# Fitting a minibinder to a DUF664 protein

A tryptophan sits on one of the helices of this target, a DUF664 domain-containing protein from Bacteroidota, in a site shared between helices and loops. The binder set against it was a three-helix protein of 64 residues. All structures and binding effects described here were predicted, and none was measured.

Target sequence: MNEIEKSSRRSFIGKTLALTSTLALTSLAFKPSERDNTIEEGLFMIGPRKGYTPLIGTLVSMLENMTSQVKQTIRDFTVEELDYQFDENANTIGALILHITSSEKFHQIGTLENRPLNEEELKFWYPARNLSDPSSKTIKGNEIEYYLKIMDAVRKDSLAGLKEKDDTWLLSLDEFVSTSEVPINKFWRWFHACEHMSNHNGQIKFLKSRLPLNKKD

Starting binder sequence: MKPTPAQARKLFDDFESTPEEREEKLRLYREFLAAFRADPDSPEAKEARDRHLRNKIEVVARSS

Here is the predicted structure of the unmutated complex.
């Protein structure tokens, strides 16, 4: 990124207050506030986060919320439950957990490091990224802690990288996945990481409801 | 070829494909990786990226 682009981003960040005028019709519902910069954080408080620019902080709040939901769904699975295959075509819960994480990893490397996966990353992540491929069946025999540690490590790197970026960067096109026919900005990629988690969390909940019970056949 | 919005979205999902389509997808991605590693700003890296992306769009279009 050249110096001119960095200067433009800093100028954009300095112009943060335009939104307050759009709420005039609802001003009677506002509680008084002494300052614009009051940030209230919480798992169900989607919005800015301290240490991040406003849109990046909002993204972080959504990522944290989605991961909380996924972790609540998965925290108590045994290895046998994680490896359970409903039928020969079904994904296992373990594979779906890594699949969720692989999507974040793909977007992390592409947007934050401005590169494709390297060969070692591809070797590790390809089975999880491509669940329809037979290599995905190698994802088995792992305890829930294995999956949780990988999720946490990927998120730690995501948050560290996002902390160094700004909203101008977030709204910019992603060169690695955009084409002239399909322009894609970095914010859409990270939004997809969030919605991807939600979609597969629903699939995991479905599989959870179908796990064999302590019932003799 | 211009994908529909539904097709474009599928580029980021695990879409249905044949073994031959998955092998070709991986081969094209590795070509992109090799070209990018050699020179990320080269016309060769950009063309390899575009071949990889176009192939995925074509697979998605056939399965639609």
């Amino acid at each position: 990124m050249n110096e001119i682009e960095k200067s433009s981003r800093r100028s954009f960040i300095g112009k943060t207050l335009a939104l307050t005028s759009t709420l005039a019709l609802t001003s009677l519902a506002f509680k008084p506030s002494e300052r614009d910069n009051t940030i209230e954080e919480g798992l169900f408080m989607i919005g800015p986060r301290k240490g991040y620019t406003p849109l990046i902080g909002t993204l972080v709040s959504m990522l944290e919320n989605m991961t909380s939901q996924v972790k609540q769904t998965i925290r108590d699975f045994t290895v046998e439950e994680l490896d359970y295959q409903f039928d020969e075509n079904a994904n296992t819960i373990g594979a779906l957990i890594l699949h969720i994480t692989s999507s974040e990893k793909f977007h992390q490397i592409g947007t934050l490091e401005n590169r494709p996966l390297n060969e070692e990353e591809l070797k590790f992540w390809y089975p999880a990224r491509n669940l329809s491929d037979p290599s995905s069946k190698t994802i088995k025999g792992n305890e829930i802690e294995y999956y949780l540690k990988i999720m946490d490590a990927v998120r730690k790197d995501s948050l560290a990288g996002l902390k160094e970026k700004d909203d101008t960067w977030l709204l910019s096109l992603d060169e690695f996945v955009s084409t002239s026919e399909v322009p894609i900005n970095k914010f859409w990629r990270w939004f997809h990481a969030c919605e991807h988690m939600s979609n597969h969390n629903g699939q995991i909940k479905f599989l959870k409801s179908r796990l064999p019970l302590n019932k003799k056949d | 070829m211009k994908p529909t919005p539904a097709q474009a979205r599928k580029l980021f999902d695990d879409f249905e494909s044949t073994p031959e389509e998955r092998e070709e997808k991986l081969r094209l991605y590795r070509e992109f990786l090799a070209a990018f590693r050699a020179d990320p700003d080269s016309p060769e890296a950009k063309e390899a990226r575009d071949r990889h992306l176009r192939n995925k769009i074509e697979v998605v279009a056939r399965s639609s």

That tryptophan is the target's W188. Every mutation below was made in the binder, and each design was built on and compared with the current lead, the best design up to that point.

## Helix 1 and the neighboring contacts

The first design, A8N/F12V, changed helix 1, where A8 lay against target V182 and F12 nestled among target H107, V177, I184 and W188. This variant was predicted to bind far worse, and no reliable complex emerged. Valine probably could not fill the space of a phenyl ring, and asparagine put a polar group beside a nonpolar partner, but the two effects could not be separated.

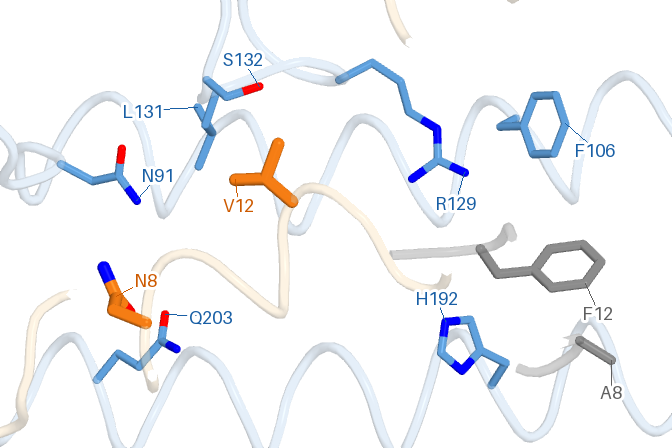
A8N/F12V laid onto the lead's pose near target F106, R129 and H192, with old side chains in gray, new ones in orange and target residues in blue. Dashes in these pictures mark polar contacts in a single prediction; a bond that most other predictions lack is treated as absent in the text.

R22E reversed a charge in helix 2, where the arginine touched target S132 and formed a salt bridge with target D133. It produced weaker predicted binding. The glutamate hydrogen-bonded to target Y126 and N130 but sat close to the negative D133, so attraction had probably turned into repulsion. Elsewhere, binder D14 shifted its contacts, and binder R9 lost its salt bridge to target E195.

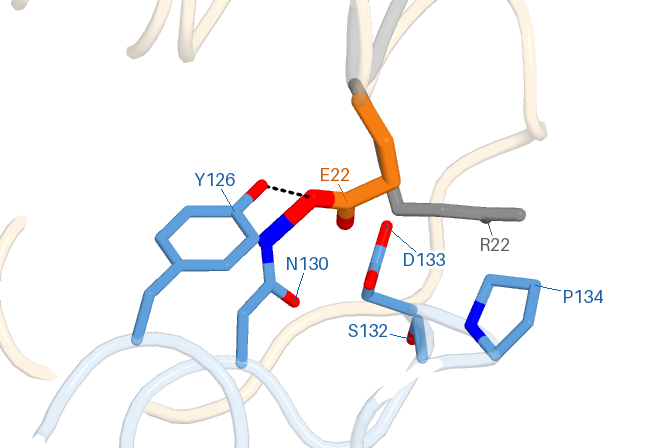
R22E with target Y126, N130, S132 and D133.

F12L/F36L replaced the ring beside target W188 and a helix 2 ring that rested on target R115, P116 and F176. The binder bearing both was predicted to underperform the current lead by a wide margin, and could not be placed with confidence. Leucine is hydrophobic but lacks a broad, flat face, which may have mattered at either position.

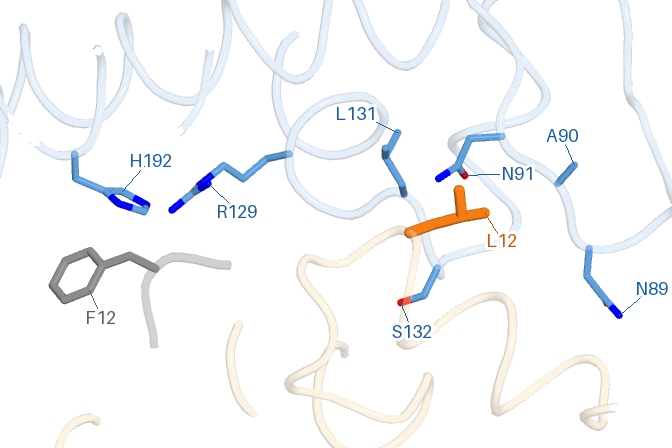
F12L laid onto the lead's pose near target R129, L131, S132 and H192.

## Helix 2 and the outer loops

In Y29F/L53I, the helix 2 tyrosine had touched target P116 and L122 and hydrogen-bonded to the backbone of target L117, while L53 in helix 3 had met target V177. Once these mutations were made, the modelled grip was much looser. Both new residues kept the packing partners, but F29 had no hydroxyl for the hydrogen bond. That loss was a plausible cause, though the branched isoleucine may also have suited its helix poorly.

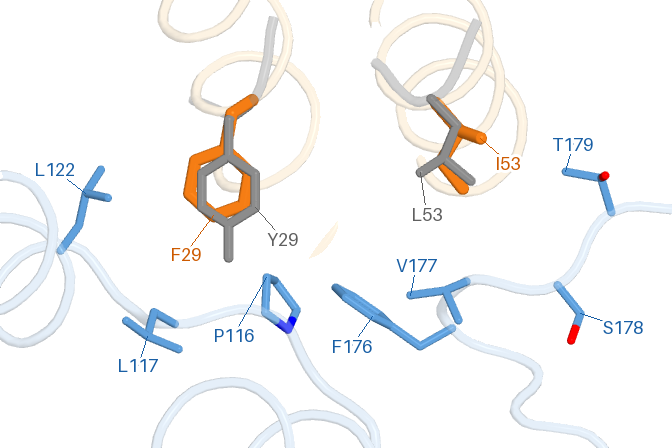
Y29F/L53I with target P116, L117, L122 and V177.

Y29F/F36M removed the same hydroxyl and exchanged the ring lying on target R115, P116 and F176 for methionine. Grafting this pair onto the current lead greatly loosened its predicted grip and left the pose uncertain. The missing hydrogen bond was again a suspect, as was a flexible chain in place of a rigid ring.

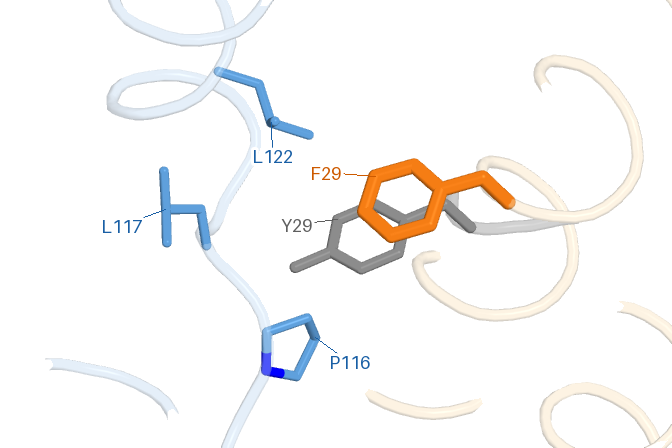
Y29F with target P116, L117 and L122.

K2R altered the N-terminal loop, where the lysine leaned on target E181. The variant was predicted to bind about as well as the current lead, which stayed in place. Arginine made the same contact, suggesting that either long, positive side chain served here.

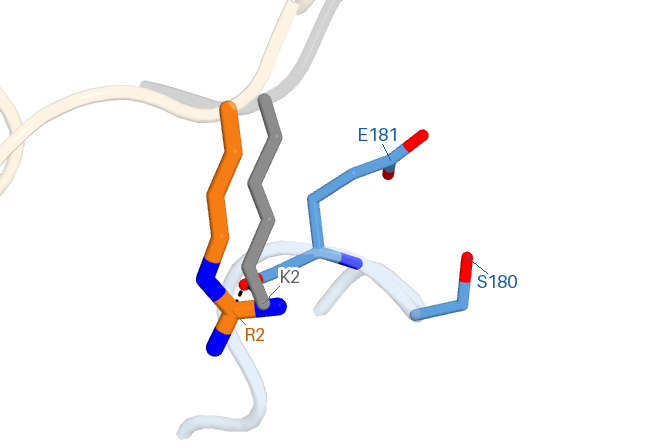
K2R with target S180 and E181.

D39G changed a loop residue just after helix 2 that had no lasting contact with the target. It produced far weaker predicted binding, with no dependable pose. Interface contacts did not explain this. Aspartate often stabilizes turns and glycine makes them more flexible, so the binder's own shape may have suffered.

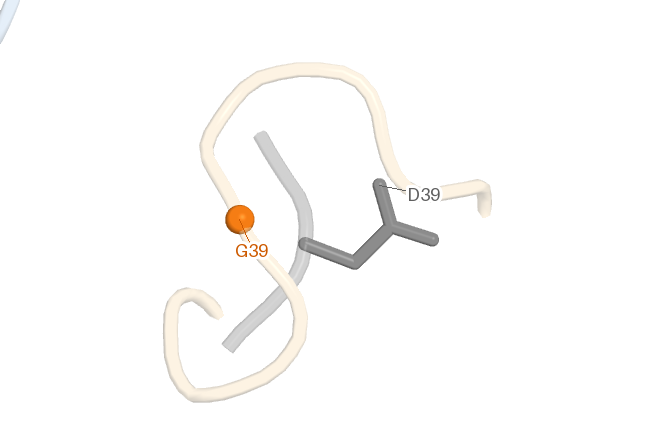
D39G laid onto the lead's pose, with no target residue near enough to draw.

P3N/L26F replaced an N-terminal proline touching target V182 and a helix 2 leucine lying against target L122 and Y126. This binder fell far short of the current lead in the predictions, and its placement was unreliable. Asparagine may have loosened the terminus, or phenylalanine may have crowded a space that fitted leucine.

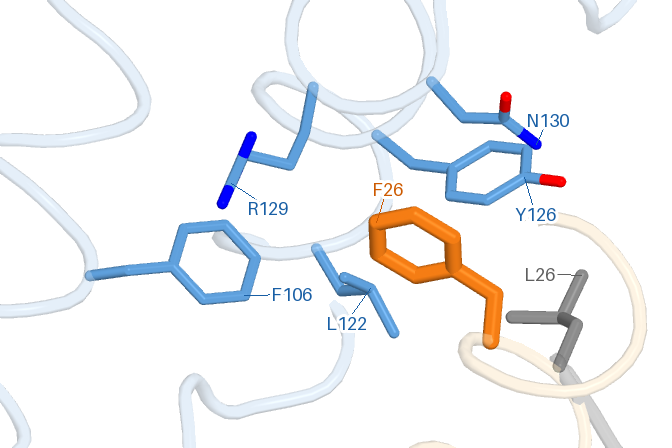
L26F with target F106, L122, Y126 and N130.

P3R/Y29E put charges in place of the proline beside target V182 and the tyrosine spanning target P116, L117 and L122. With these mutations, the binder was expected to grip much more loosely, and no convincing complex formed. Both charges would have faced nonpolar partners. Glutamate also normally cannot donate a hydrogen bond as tyrosine can.

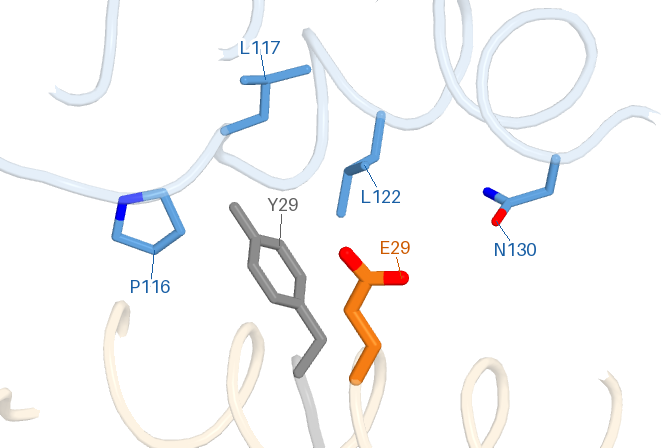
Y29E with target P116, L117, L122 and N130.

Y29H/R37E exchanged that tyrosine, with its bond to the target L117 backbone, and also a helix 2 arginine that made no regular target contact. Grafting the pair on improved the predicted grip, and this design became the current lead.

H29 kept the backbone hydrogen bond and packed against target L117 and L122, while E37 stayed off the interface. Binder R22 gained a hydrogen bond to target S132, and binder D14 lost some contacts with target N130 to S132. A smaller ring that still formed the bond may have fitted better, but the charge reversal at 37 could also have contributed.

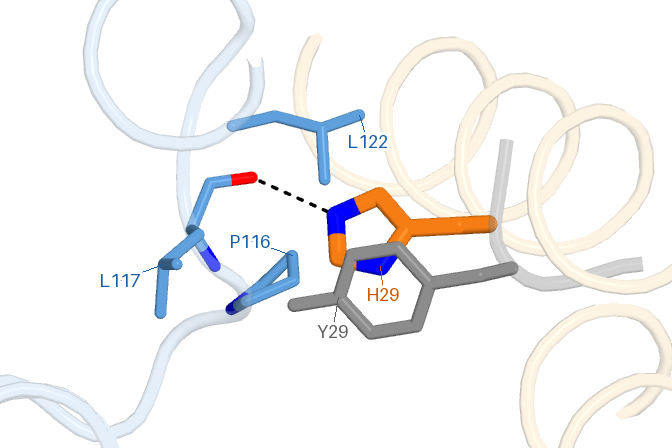
Y29H with target P116, L117 and L122.

## Binder F12 and the loop that follows it

F12I/H29Y restored tyrosine in place of the histidine bonded to target L117, and replaced the ring that now touched target F106, H107, V177, I184 and W188. The variant was predicted to bind far worse. Y29 resumed its original contacts, but I12 kept only W188 of those partners and added a backbone hydrogen bond to target R129. An underfilled pocket seemed likely, although the reversion may have shared the blame.

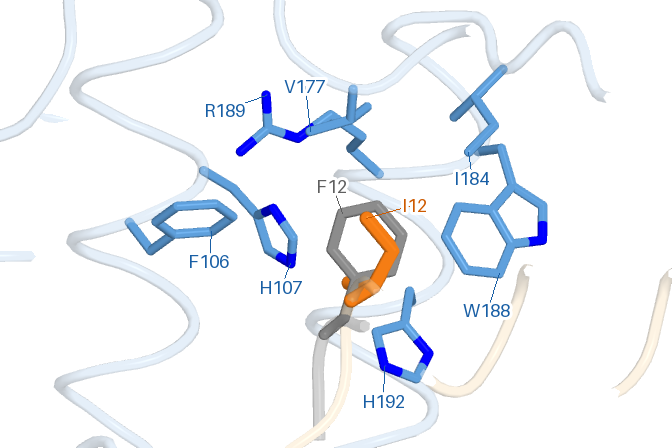
F12I with target F106, H107, V177, I184 and W188.

F12L/R49E changed the same pocket residue along with a helix 3 arginine that hydrogen-bonded to the target E175 backbone and lay on target F176. The result was much weaker predicted binding and no trustworthy pose. Besides the loss of the ring, glutamate could hardly have replaced arginine as a hydrogen-bond donor and might have been repelled by E175.

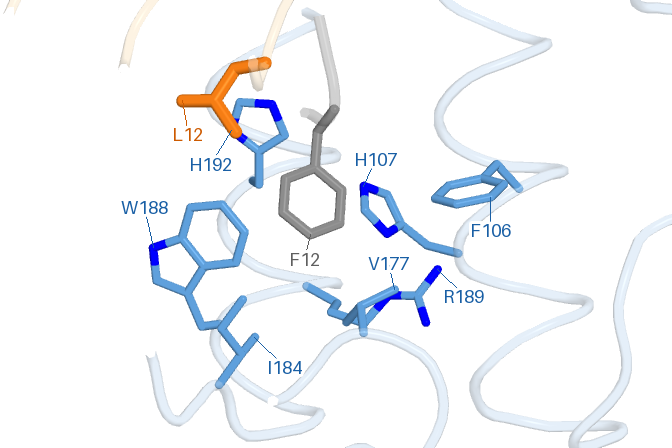
F12L laid onto the lead's pose among target F106, H107, V177 and W188.

F15T lay in the loop after helix 1, where the phenylalanine bonded to target S132 through its own backbone. In the predictions, this binder performed like the current lead and was not carried forward. Threonine only grazed S132, while binder R9 reached target W188 and binder F12 reached target R189. The ring at 15 appeared dispensable.

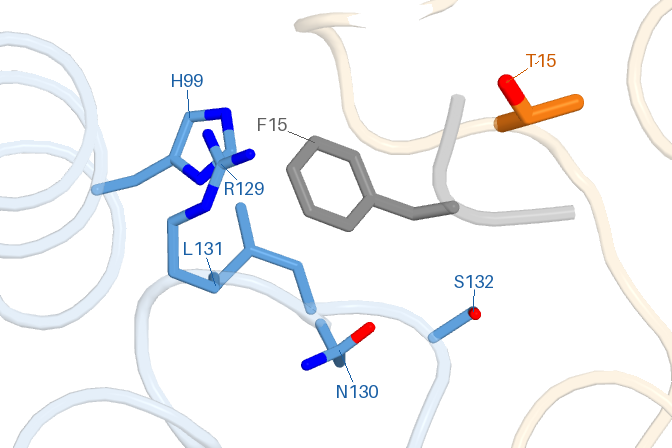
F15T with target H99, R129, N130, L131 and S132.

E16T changed the next loop residue, which had no persistent target contact. Once it was made, the modelled grip was looser than the current lead's. Threonine made no steady contact either, so the interface offered no explanation. A change in the loop's preferred shape was one possibility.

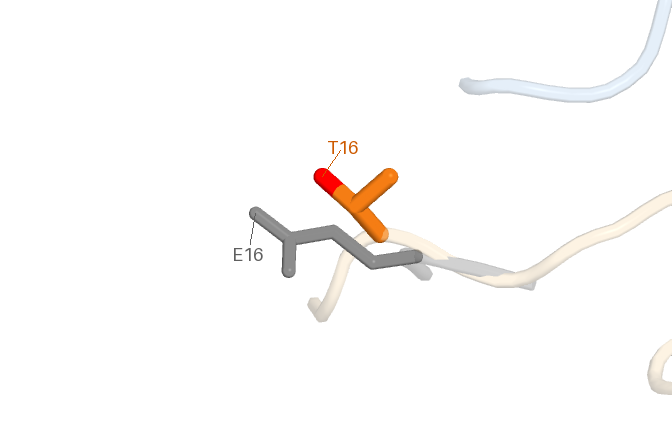
E16T, with no target residue near enough to draw.

F15P put proline at the position whose backbone had bonded to target S132. Grafting it on tightened the predicted grip, and it joined Y29H/R37E in the current lead.

P15 had no steady target contact, but binder D14 regained its packing on target N130 and its hydrogen bond to the target L131 backbone. Binder F12 also reached target R189, though that had happened with threonine without benefit. Proline restricts the backbone, so it may have held the loop in a shape that presented D14 well.

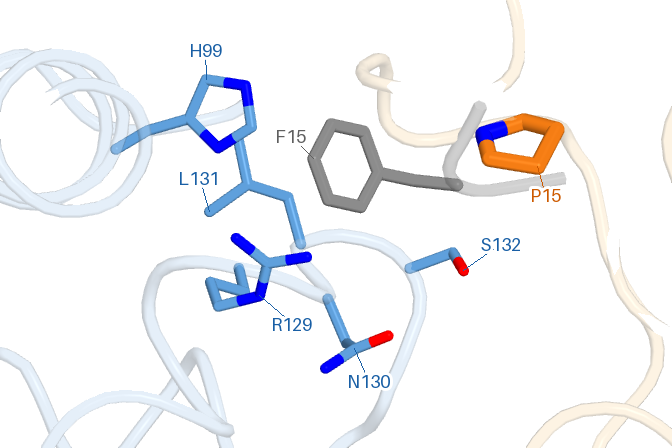
F15P with target H99, R129, N130, L131 and S132.

F12L was then made alone, replacing a ring that touched target F106, H107, V177, W188 and R189. The variant was predicted to bind far worse. Leucine reached all the same residues, so the list of partners did not explain the drop. This largely aromatic pocket probably needed the size and flat face of phenylalanine, a reading consistent with the earlier valine, leucine and isoleucine designs.

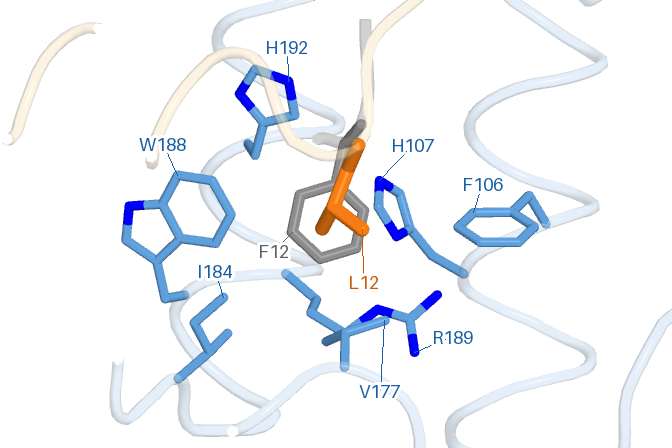
F12L with target F106, H107, V177, W188 and R189.

## The far end of helix 2

F36W enlarged the ring resting on target R115 and P116. It produced weaker predicted binding. Tryptophan touched the same residues, so its extra bulk gained no new partner and may have fitted less comfortably.

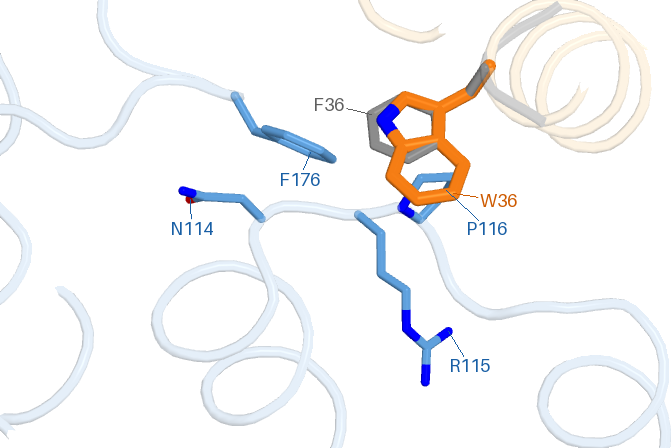
F36W with target N114, R115, P116 and F176.

F36W/A45V combined that change beside target R115 and P116 with one at a helix 3 alanine that had no stable target contact. This binder was predicted to underperform the current lead severely, and its pose was unresolved. Since tryptophan alone had cost less, valine seemed to add harm in this setting, perhaps by crowding the binder's own helices.

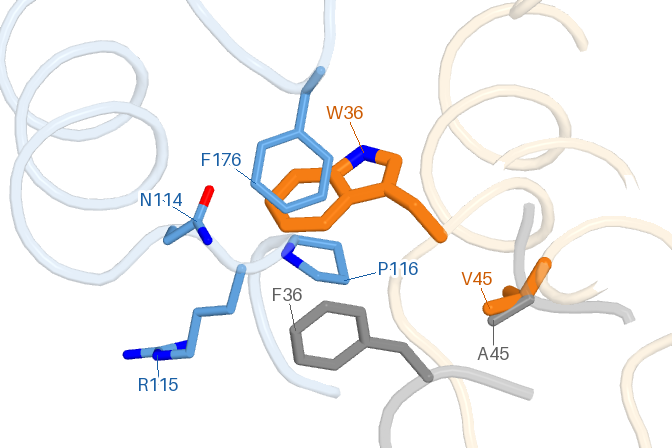
F36W/A45V laid onto the lead's pose near target N114, R115, P116 and F176.

## The interface as a whole

The best design carried F15P/Y29H/R37E. It was predicted to bind far better than the starting binder, with a confidently modelled interface.

Final binder sequence: MKPTPAQARKLFDDPESTPEEREEKLRLHREFLAAFEADPDSPEAKEARDRHLRNKIEVVARSS

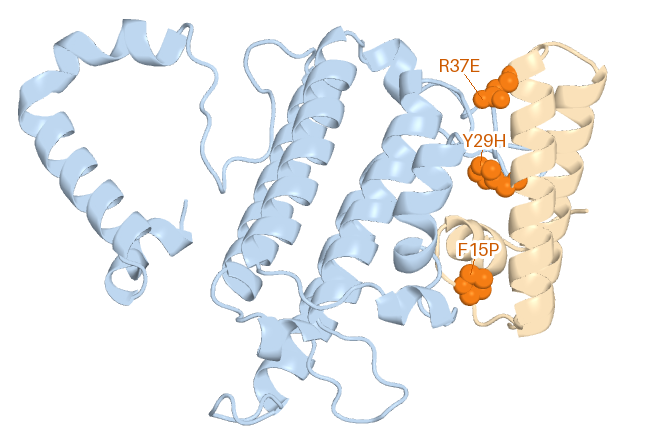
The final complex, with the target in pale blue, the binder in pale orange and side chains that differ from the start as orange spheres.

The predictions favored phenylalanine at binder position 12, in the pocket around target F106, H107, V177 and W188. At 29, they favored a ring able to hydrogen-bond to the target L117 backbone, with histidine preferred when accompanied by E37. At 36, phenylalanine suited target R115 and P116 better than tryptophan, while leucine and methionine fared poorly in paired mutations.

Around those rings, the models favored a positive residue at binder 22 facing target D133, and proline at 15, probably to position binder D14 against target N130 and L131. Lysine or arginine served at binder 2. The best design also kept salt bridges from binder R9 and R30 to target E195 and E119, and contacts from binder L26, R49 and L53, none of which was tested alone.

The changes to avoid, by these predictions, were aliphatic side chains at binder 12, a negative charge beside target D133 and, less certainly, loss of the hydrogen bond at 29. Even away from the target, the models favored keeping binder E16, D39 and probably A45.